# Mutating a nanobody against Arabidopsis acyl carrier protein 2

The target is mitochondrial acyl carrier protein 2 from Arabidopsis thaliana.

Target sequence: SEEVRGSFLDKSEVTDRVLSVVKNFQKVDPSKVTPKANFQNDLGLDSLDSVEVVMALEEEFGFEIPDNEADKIQSIDLAVDFIASHPQAK

Starting nanobody, numbered sequentially rather than by an antibody scheme: EVQLVESGGGVVQPGGSLRLSCAASGFSIRRAPLAWYRQAAGIERELIASIDHNDDTDYVDSVKGRFTISRDNSENTMYLQMNSLRAEDTGLYYCARIVILLGDRIYWGQGTLVTVSS

The two are predicted to dock like this:
């Protein structure tokens, strides 16, 4: 790779962007989209919906999320933590 | 922006073969639910083949055994291999990306024309 310079996105920026992505989902009640919302338990998203969430985040932040990491992203805060720790996220 | 560009259509004899390509940009086709639709004159677009996030495929009965949907993640391209073509396969073929969380919104390509005539 060309470089890793520690140019990580600010966590509050990542949070705002993740919240906005999820609030746009037609199935999701925007009032339930909080920084710690669980996709299944709080937002009513099933396992296929979770695949779509990961794809939407990849598009928003401009990098691919490996399958083994995608399986762990079950909530807003877990998505934020992963994305904020990834230097290729834009 | 999401874009899909079909290619590979043309004129072919009954019993012949064609391979259609669908080049995607603006998203990774990895895990994306994708499909091929066709539209004959005077008929609504009909789903003919699909591939889901696990690479499981499904086909309508009229093409099953003759058509094969696949994808190549390294080229970000979906394919439709069409064998044993018949006159009734003539039509405009569209590739499609389906986004379930946006109410099953479909992103369409421009279409590629397939003509099967003797």
């Amino acid at each position: 790779s060309e470089e890793v310079r520690g140019s990580f996105l600010d966590k509050s920026e990542v949070t705002d962007r993740v919240l906005s992505v999820v609030k746009n989902f037609q199935k999701v009640d925007p009032s339930k989209v909080t920084p710690k919302a669980n996709f299944q338990n709080d937002l009513g998203l099933d396992s296929l919906d979770s695949v779509e969430v990961v794809m939407a985040l990849e598009e928003e932040f401009g990098f691919e999320i490996p399958d083994n990491e995608a399986d762990k992203i079950q909530s807003i805060d877990l998505a934020v933590d992963f994305i904020a720790s990834h230097p290729q996220a834009k | 922006e999401v874009q899909l560009v079909e290619s590979g259509g043309g004129v072919v004899q009954p019993g012949g073969s064609l391979r259609l390509s669908c080049a995607a940009s603006g998203f990774s086709i990895r895990r994306a639910p994708l499909a091929w639709y066709r539209q004959a004159a005077g008929i609504e677009r009909e789903l003919i083949a699909s591939i889901d996030h696990n690479d499981d495929t499904d086909y309508v009965d009229s093409v099953k055994g003759r058509f094969t949907i696949s994808r190549d993640n390294s080229e970000n391209t979906m394919y439709l291999q069409m064998n044993s073509l018949r006159a009734e396969d003539t039509g405009l073929y569209y590739c499609a990306r389906i986004v379930i969380l946006l109410g099953d919104r479909i992103y369409w390509g421009q279409g590629t024309l397939v003509t099967v005539s003797s």

Every verdict on binding here is computed from a predicted structure, and nothing is measured.

1. The first candidate carries R31Y, exchanging a positive side chain in the binder's CDR1 for an aromatic one. The starting design, our initial baseline, has no reliable placement on the target, so R31 has no assignable contacts. The candidate ranks just as poorly. Its placement is also uncertain, and the mutation is dropped.

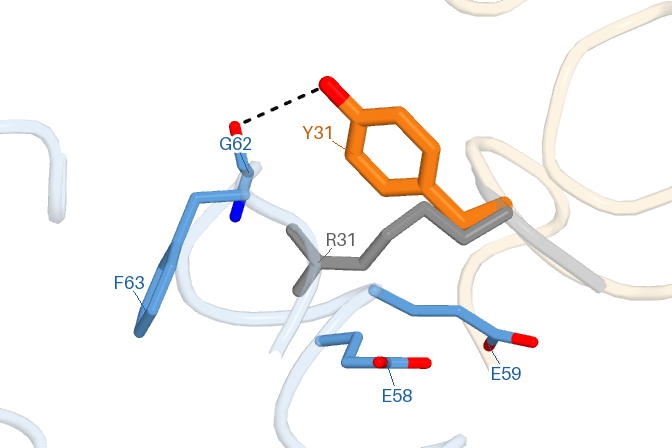
R31Y near target E58, E59, G62 and F63, with the old binder overlaid on the new pose, the old side chain gray, the new one orange and target residues blue. Each close-up shows one of several predicted models, with close polar atoms joined by dashes; the discussion ignores those that don't recur across predictions.

2. V99S puts a small polar residue in place of a CDR3 valine whose partners are likewise unknown. The ranking stays equally low. With neither version settling on the target, the comparison says little about this position.

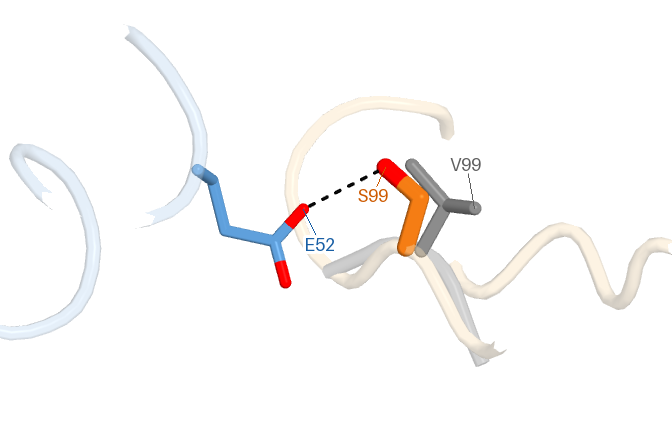
V99S, shown with target E52.

3. In CDR2, H53V replaces a histidine, also without assignable contacts, with a branched hydrophobic residue. The mutation is expected neither to help nor to hurt. There is still no trustworthy complex, and the starting design remains the baseline.

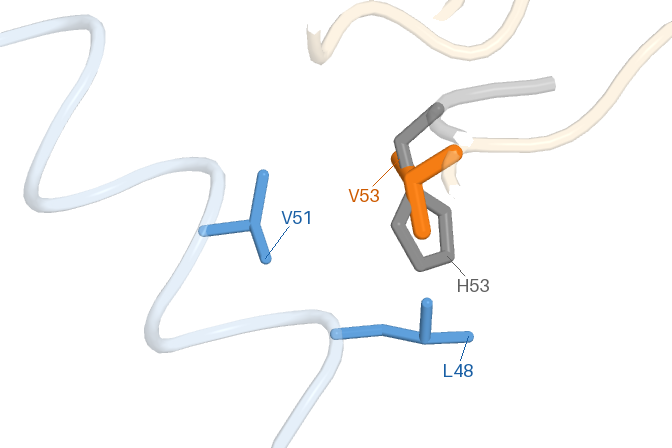
Binder mutation H53V, with target L48 and V51.

4. I100R introduces a long, positive side chain into CDR3, where the isoleucine has no defined partners. This candidate ranks better and becomes the baseline. A pose emerges in which R100 forms salt bridges with target D46 and D49, rests against target L48 and makes a backbone hydrogen bond to target E52. The acidic patch plausibly helps arginine position the loop despite the like charge of nearby target K27, though that does not make arginine the only route to a pose.

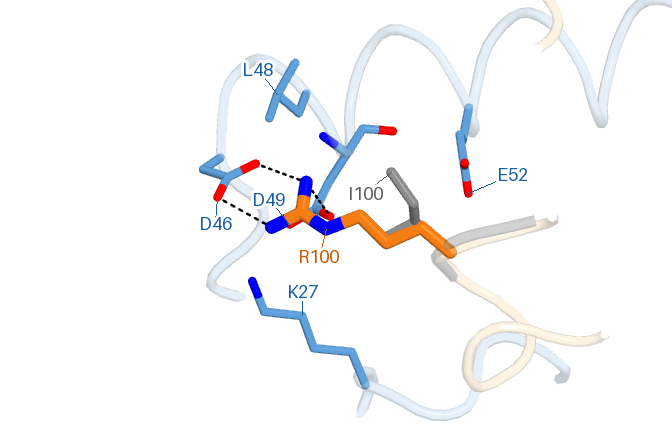
I100R among target K27, D46, L48, D49 and E52.

5. I29L shifts the branching of a CDR1 side chain that makes no consistent contact with the target. Predicted binding is essentially unchanged. Leucine finds no lasting partner either, and although binder R100 now lies against target E52, the baseline keeps I29.

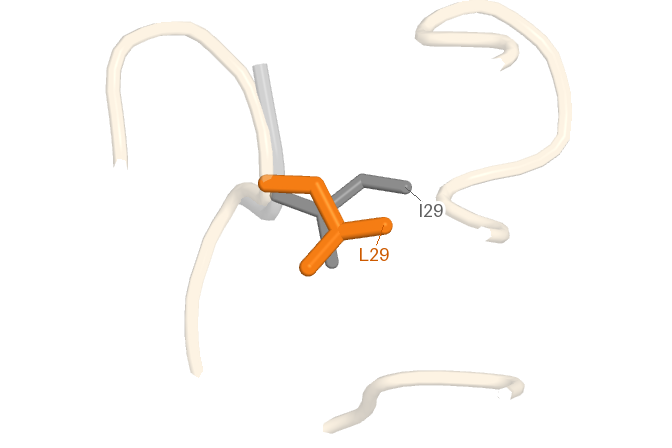
I29L, with no target residue close enough to draw.

6. P33Y replaces a CDR1 proline that only grazes target E52. The candidate is predicted to bind more tightly, so Y33 joins R100 in the baseline. The tyrosine has no stable target contact, while R100 gains packing against target E52. That same gain brings no benefit in candidate 5, so the contacts do not explain the result. An indirect effect on loop shape is possible.

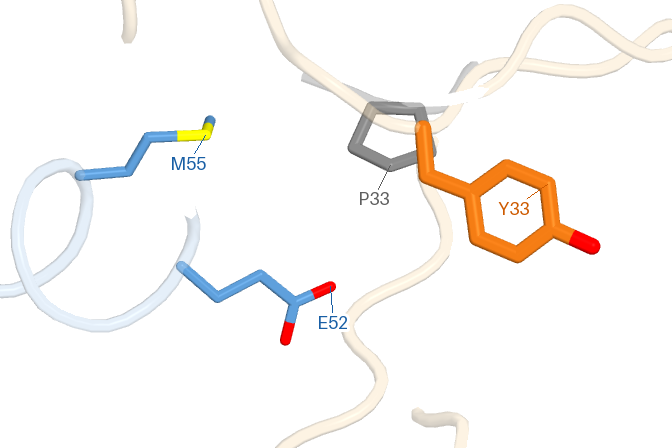
P33Y, shown with target E52 and M55.

7. H53I alters the CDR2 histidine, which in this baseline sits against target L48, V51 and E52 and hydrogen-bonds to that glutamate. The mutation is expected to hurt and is discarded. Isoleucine keeps the two hydrophobic contacts but loses target E52. Elsewhere, binder R31 gains a salt bridge to target D71, and binder R30 loses one to target E58. A compact polar ring may suit this border between hydrophobic and acidic surface better than a hydrocarbon does.

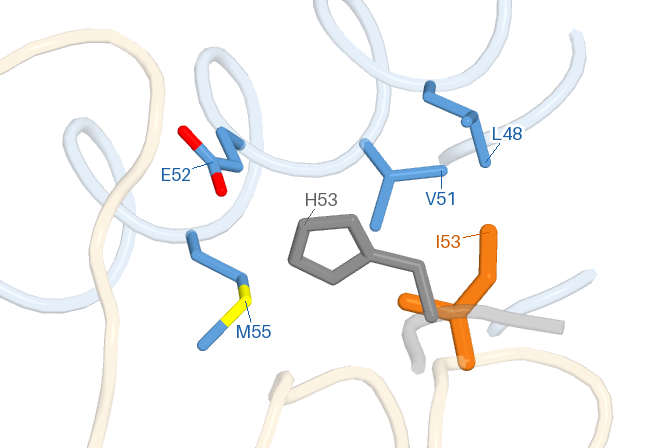
H53I beside target L48, V51, E52 and M55.

8. H53R places a longer, charged residue at the same contact with target L48, V51 and E52. It ranks worse than the baseline. Arginine reaches target D67 for a salt bridge but retains only V51 of the original partners. Binder S28 and R31 gain contacts with target E64 and V54, respectively, while binder R30 loses its bridges to target E58 and E64. The new ion pair apparently fails to repay these losses.

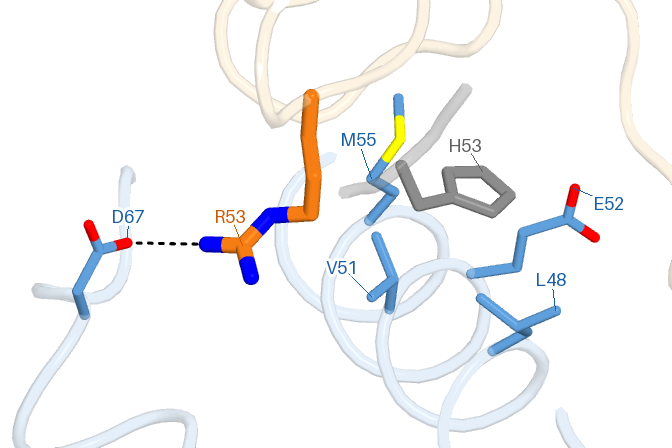
H53R with target L48, V51, E52, M55 and D67.

9. H53F offers a larger, nonpolar ring to the histidine's partners, target L48, V51 and E52. Predicted binding is slightly weaker, and H53 stays. Phenylalanine holds the first two but not the glutamate, and binder L101 loses contact with target K27. The mildness of the penalty suggests that a flat ring reproduces part of the histidine's fit.

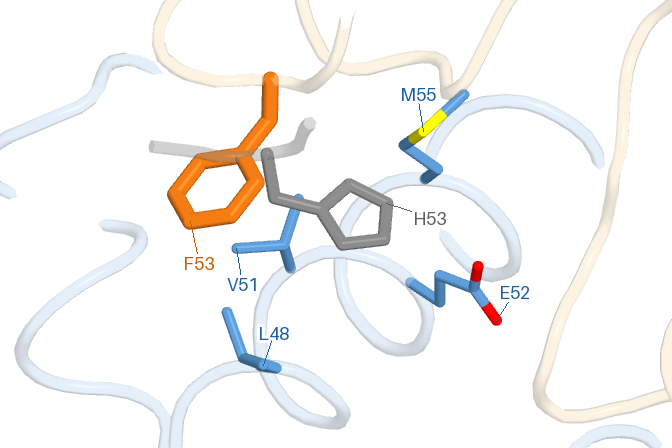
H53F beside target L48, V51, E52 and M55.

10. V99K adds a positive charge in CDR3, where valine just brushes target E52. The candidate is predicted to bind more weakly and is set aside. Lysine pairs with target E59 and binder L102 meets target F25, but the bridge from binder R30 to target E64 disappears. Valine may matter more for supporting its loop than for touching the target.

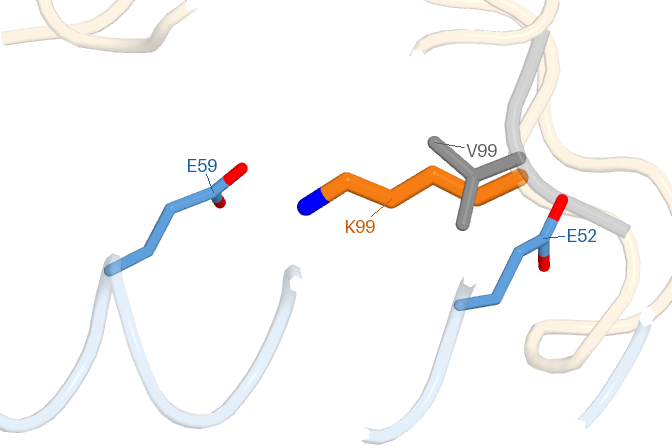
V99K, shown with target E52 and E59.

11. R100H shortens the CDR3 residue that bridges to target D46 and D49, contacts target L48 and E52, and lies near target K27. It probably ranks worse and is not adopted. Histidine keeps only the packing and backbone hydrogen bond with target E52, and binder R30 loses its bridge to target E64. The ring may fit this site less comfortably than arginine does.

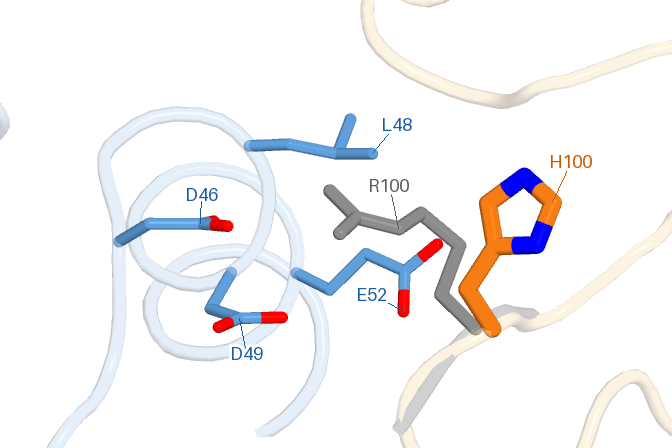
R100H with target D46, L48, D49 and E52.

12. R100P puts proline in place of the same arginine, with its two salt bridges and its backbone hydrogen bond to target E52. This candidate ranks far worse and is rejected. The binder can no longer be placed reliably. Proline lacks an amide hydrogen and restricts the main chain, so it may disrupt the backbone bond, the loop's shape or both.

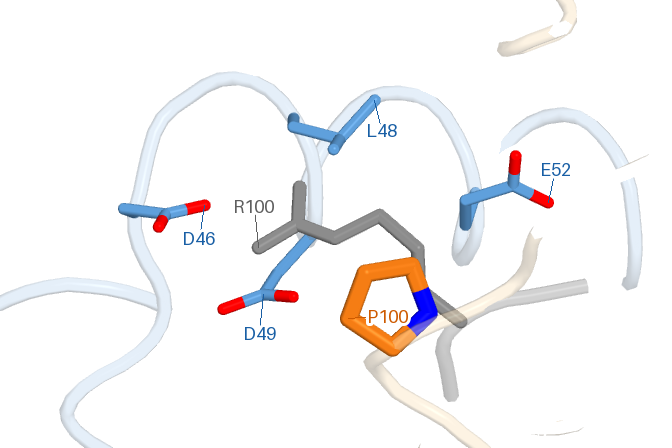
R100P with target D46, L48, D49 and E52.

13. R100I restores the original isoleucine, now alongside Y33, removing the charge that pairs with target D46 and D49. The ranking is about level, and the baseline retains R100. Isoleucine leans on target K27 and E52 and preserves the backbone hydrogen bond to E52, so the salt bridges appear dispensable here. This candidate differs from the start only by P33Y, which shows how context matters: arginine is expected to help with P33 present, but adds little with Y33.

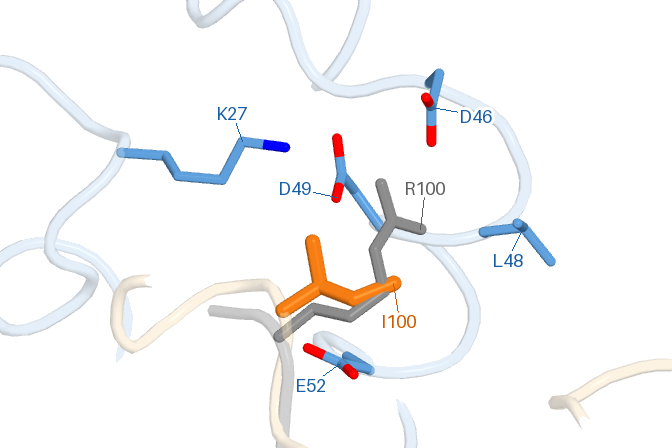
R100I among target K27, D46, L48, D49 and E52.

14. I98N makes a hydrophobic CDR3 residue polar at a position with only marginal contact to target E52. The mutation is expected to hurt, so I98 remains. Asparagine has the same faint contact, while binder H53 loses target L48 and binder R31 gains target V54. These shifts in other loops suggest that isoleucine helps organize the binder's own structure.

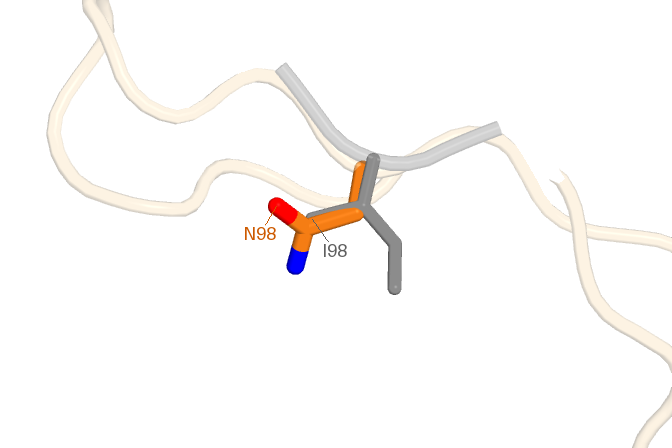
I98N, with no target residue near enough to show.

15. V99N makes a similar exchange at the neighboring valine, which also scarcely reaches target E52. Binding is predicted to be far weaker, and the baseline stands. No dependable pose remains. Together with V99K, this suggests that the loop relies on a branched hydrophobic residue here. The unchanged ranking of V99S is no counterexample, since that baseline has no reliable pose to lose.

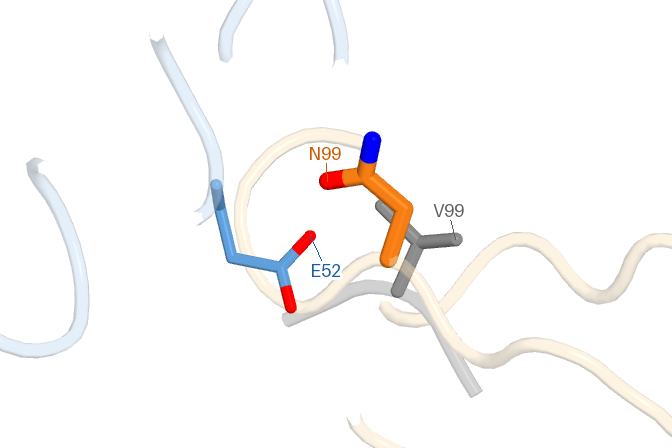
V99N, shown with target E52.

16. S28Y enlarges a CDR1 serine that lightly touches target M55 and E64. The candidate ranks better, and Y28 is carried forward with Y33 and R100. Tyrosine lies against target E58, F63 and E64, although binder R30 gives up its salt bridge to target E58. The broad ring probably covers surface that serine cannot reach, outweighing that loss.

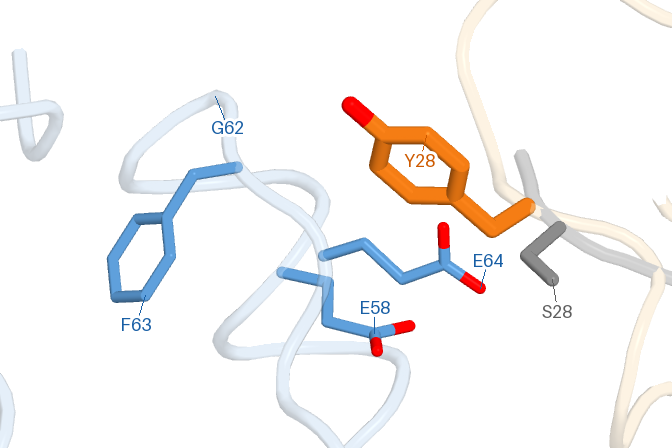
S28Y with target E58, G62, F63 and E64.

17. R100I is now made in the Y28 baseline, where arginine bridges to target D49, contacts target L48 and E52, and remains near target K27. Predicted binding hardly changes, and R100 stays. Isoleucine keeps the packing and backbone hydrogen bond with target E52, while binder R30 regains its bridge to target E58. Again, the charge at this position seems optional.

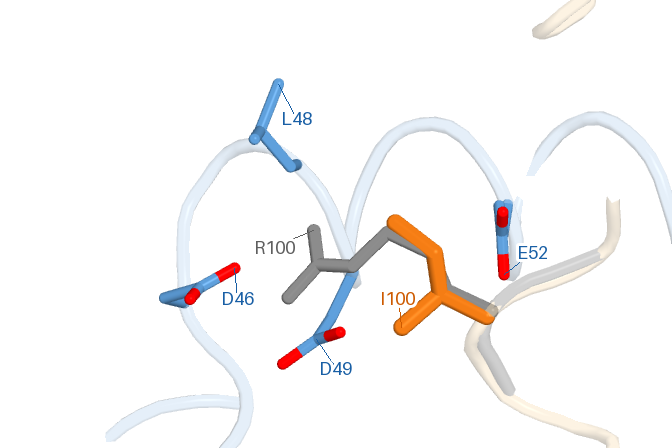
R100I with target D46, L48, D49 and E52.

18. H53M substitutes a flexible hydrophobic chain for the histidine, which now contacts only target L48 and V51. The result ranks worse and is not kept. Methionine preserves both contacts, binder R30 bridges to target E58, and binder L101 gains target V53, but binder G103 loses its backbone hydrogen bond to target Q26. Because this baseline lacks the histidine's bond to target E52, that bond alone cannot explain the preference for H53. Its size and shape probably count too.

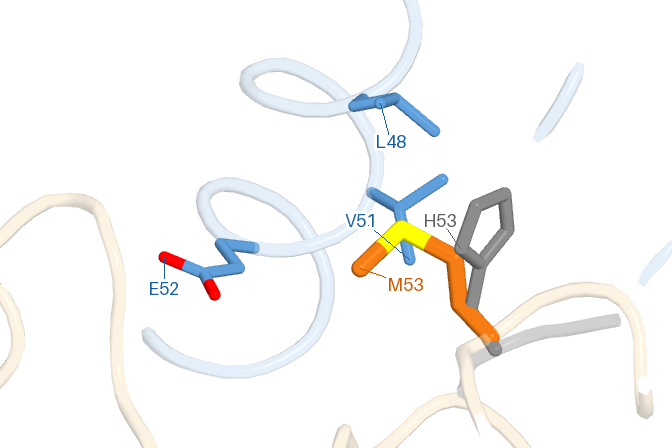
H53M beside target L48, V51 and E52.

19. R30H changes a CDR1 arginine that forms salt bridges with target E64 and D67 and hydrogen-bonds to the backbone of target I65. The candidate is predicted to bind more weakly, so R30 is retained. Histidine hydrogen-bonds to target E58 and D67 and rests against target E64. A shorter, mostly neutral side chain probably serves this acidic patch less well.

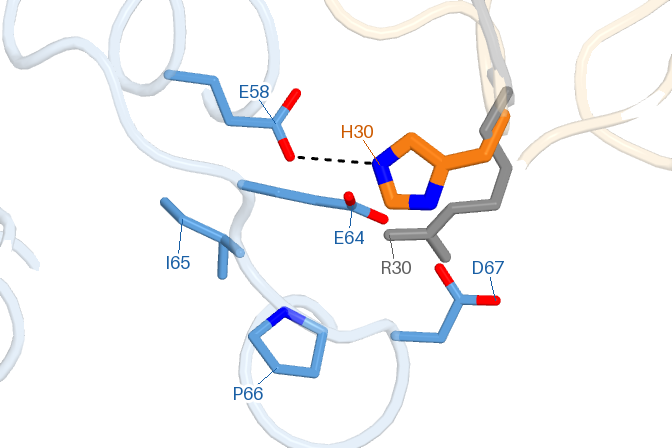
R30H among target E58, E64, I65, P66 and D67.

The best design overall is candidate 16, carrying S28Y, P33Y and I100R. It ranks far better than the start, and its interface is predicted with moderate confidence.

Final sequence: EVQLVESGGGVVQPGGSLRLSCAASGFYIRRAYLAWYRQAAGIERELIASIDHNDDTDYVDSVKGRFTISRDNSENTMYLQMNSLRAEDTGLYYCARIVRLLGDRIYWGQGTLVTVSS

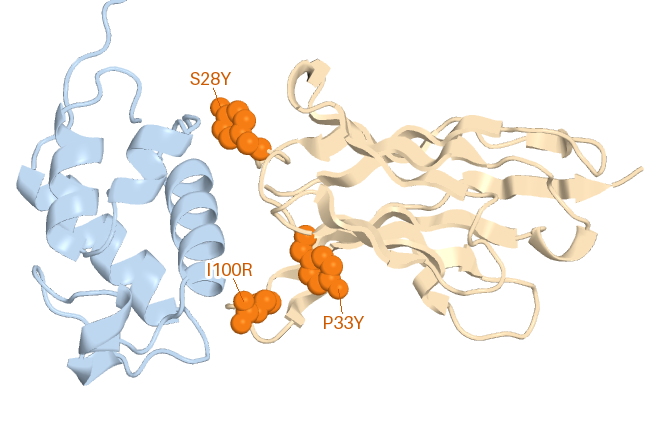
The whole final complex, with the target pale blue, the binder pale orange and side chains that differ from the start shown as orange spheres.

Against this target, the predictions favor a CDR1 that combines aromatic packing with positive charge. Binder Y28 covers target E58, F63 and E64, while binder R30 pairs with target E64 and D67. Binder R31 bridges to target E58 and D67, binder A32 meets target M55, and binder F27 joins R97 of CDR3 at target E59, though the contributions of these four are not isolated. Tyrosine is favored over proline at binder position 33, apparently indirectly. In CDR2, histidine is the preferred residue against target L48 and V51, with phenylalanine slightly behind.

In CDR3, the predictions favor preserving a loop whose backbone bonds to target E52 through positions 100 and 101, and to target Q26 through positions 101 and 103. Binder L101 also nestles against target F25, K27, D49 and E52. With Y33 present, position 100 accepts arginine or isoleucine, while hydrophobic I98 and V99 are favored despite their minimal target contact. The binder changes that the predictions argue against most are proline at 100 and asparagine at 99. They also disfavor lysine at 99, asparagine at 98, histidine at 30 and probably at 100, and isoleucine, arginine or methionine at 53.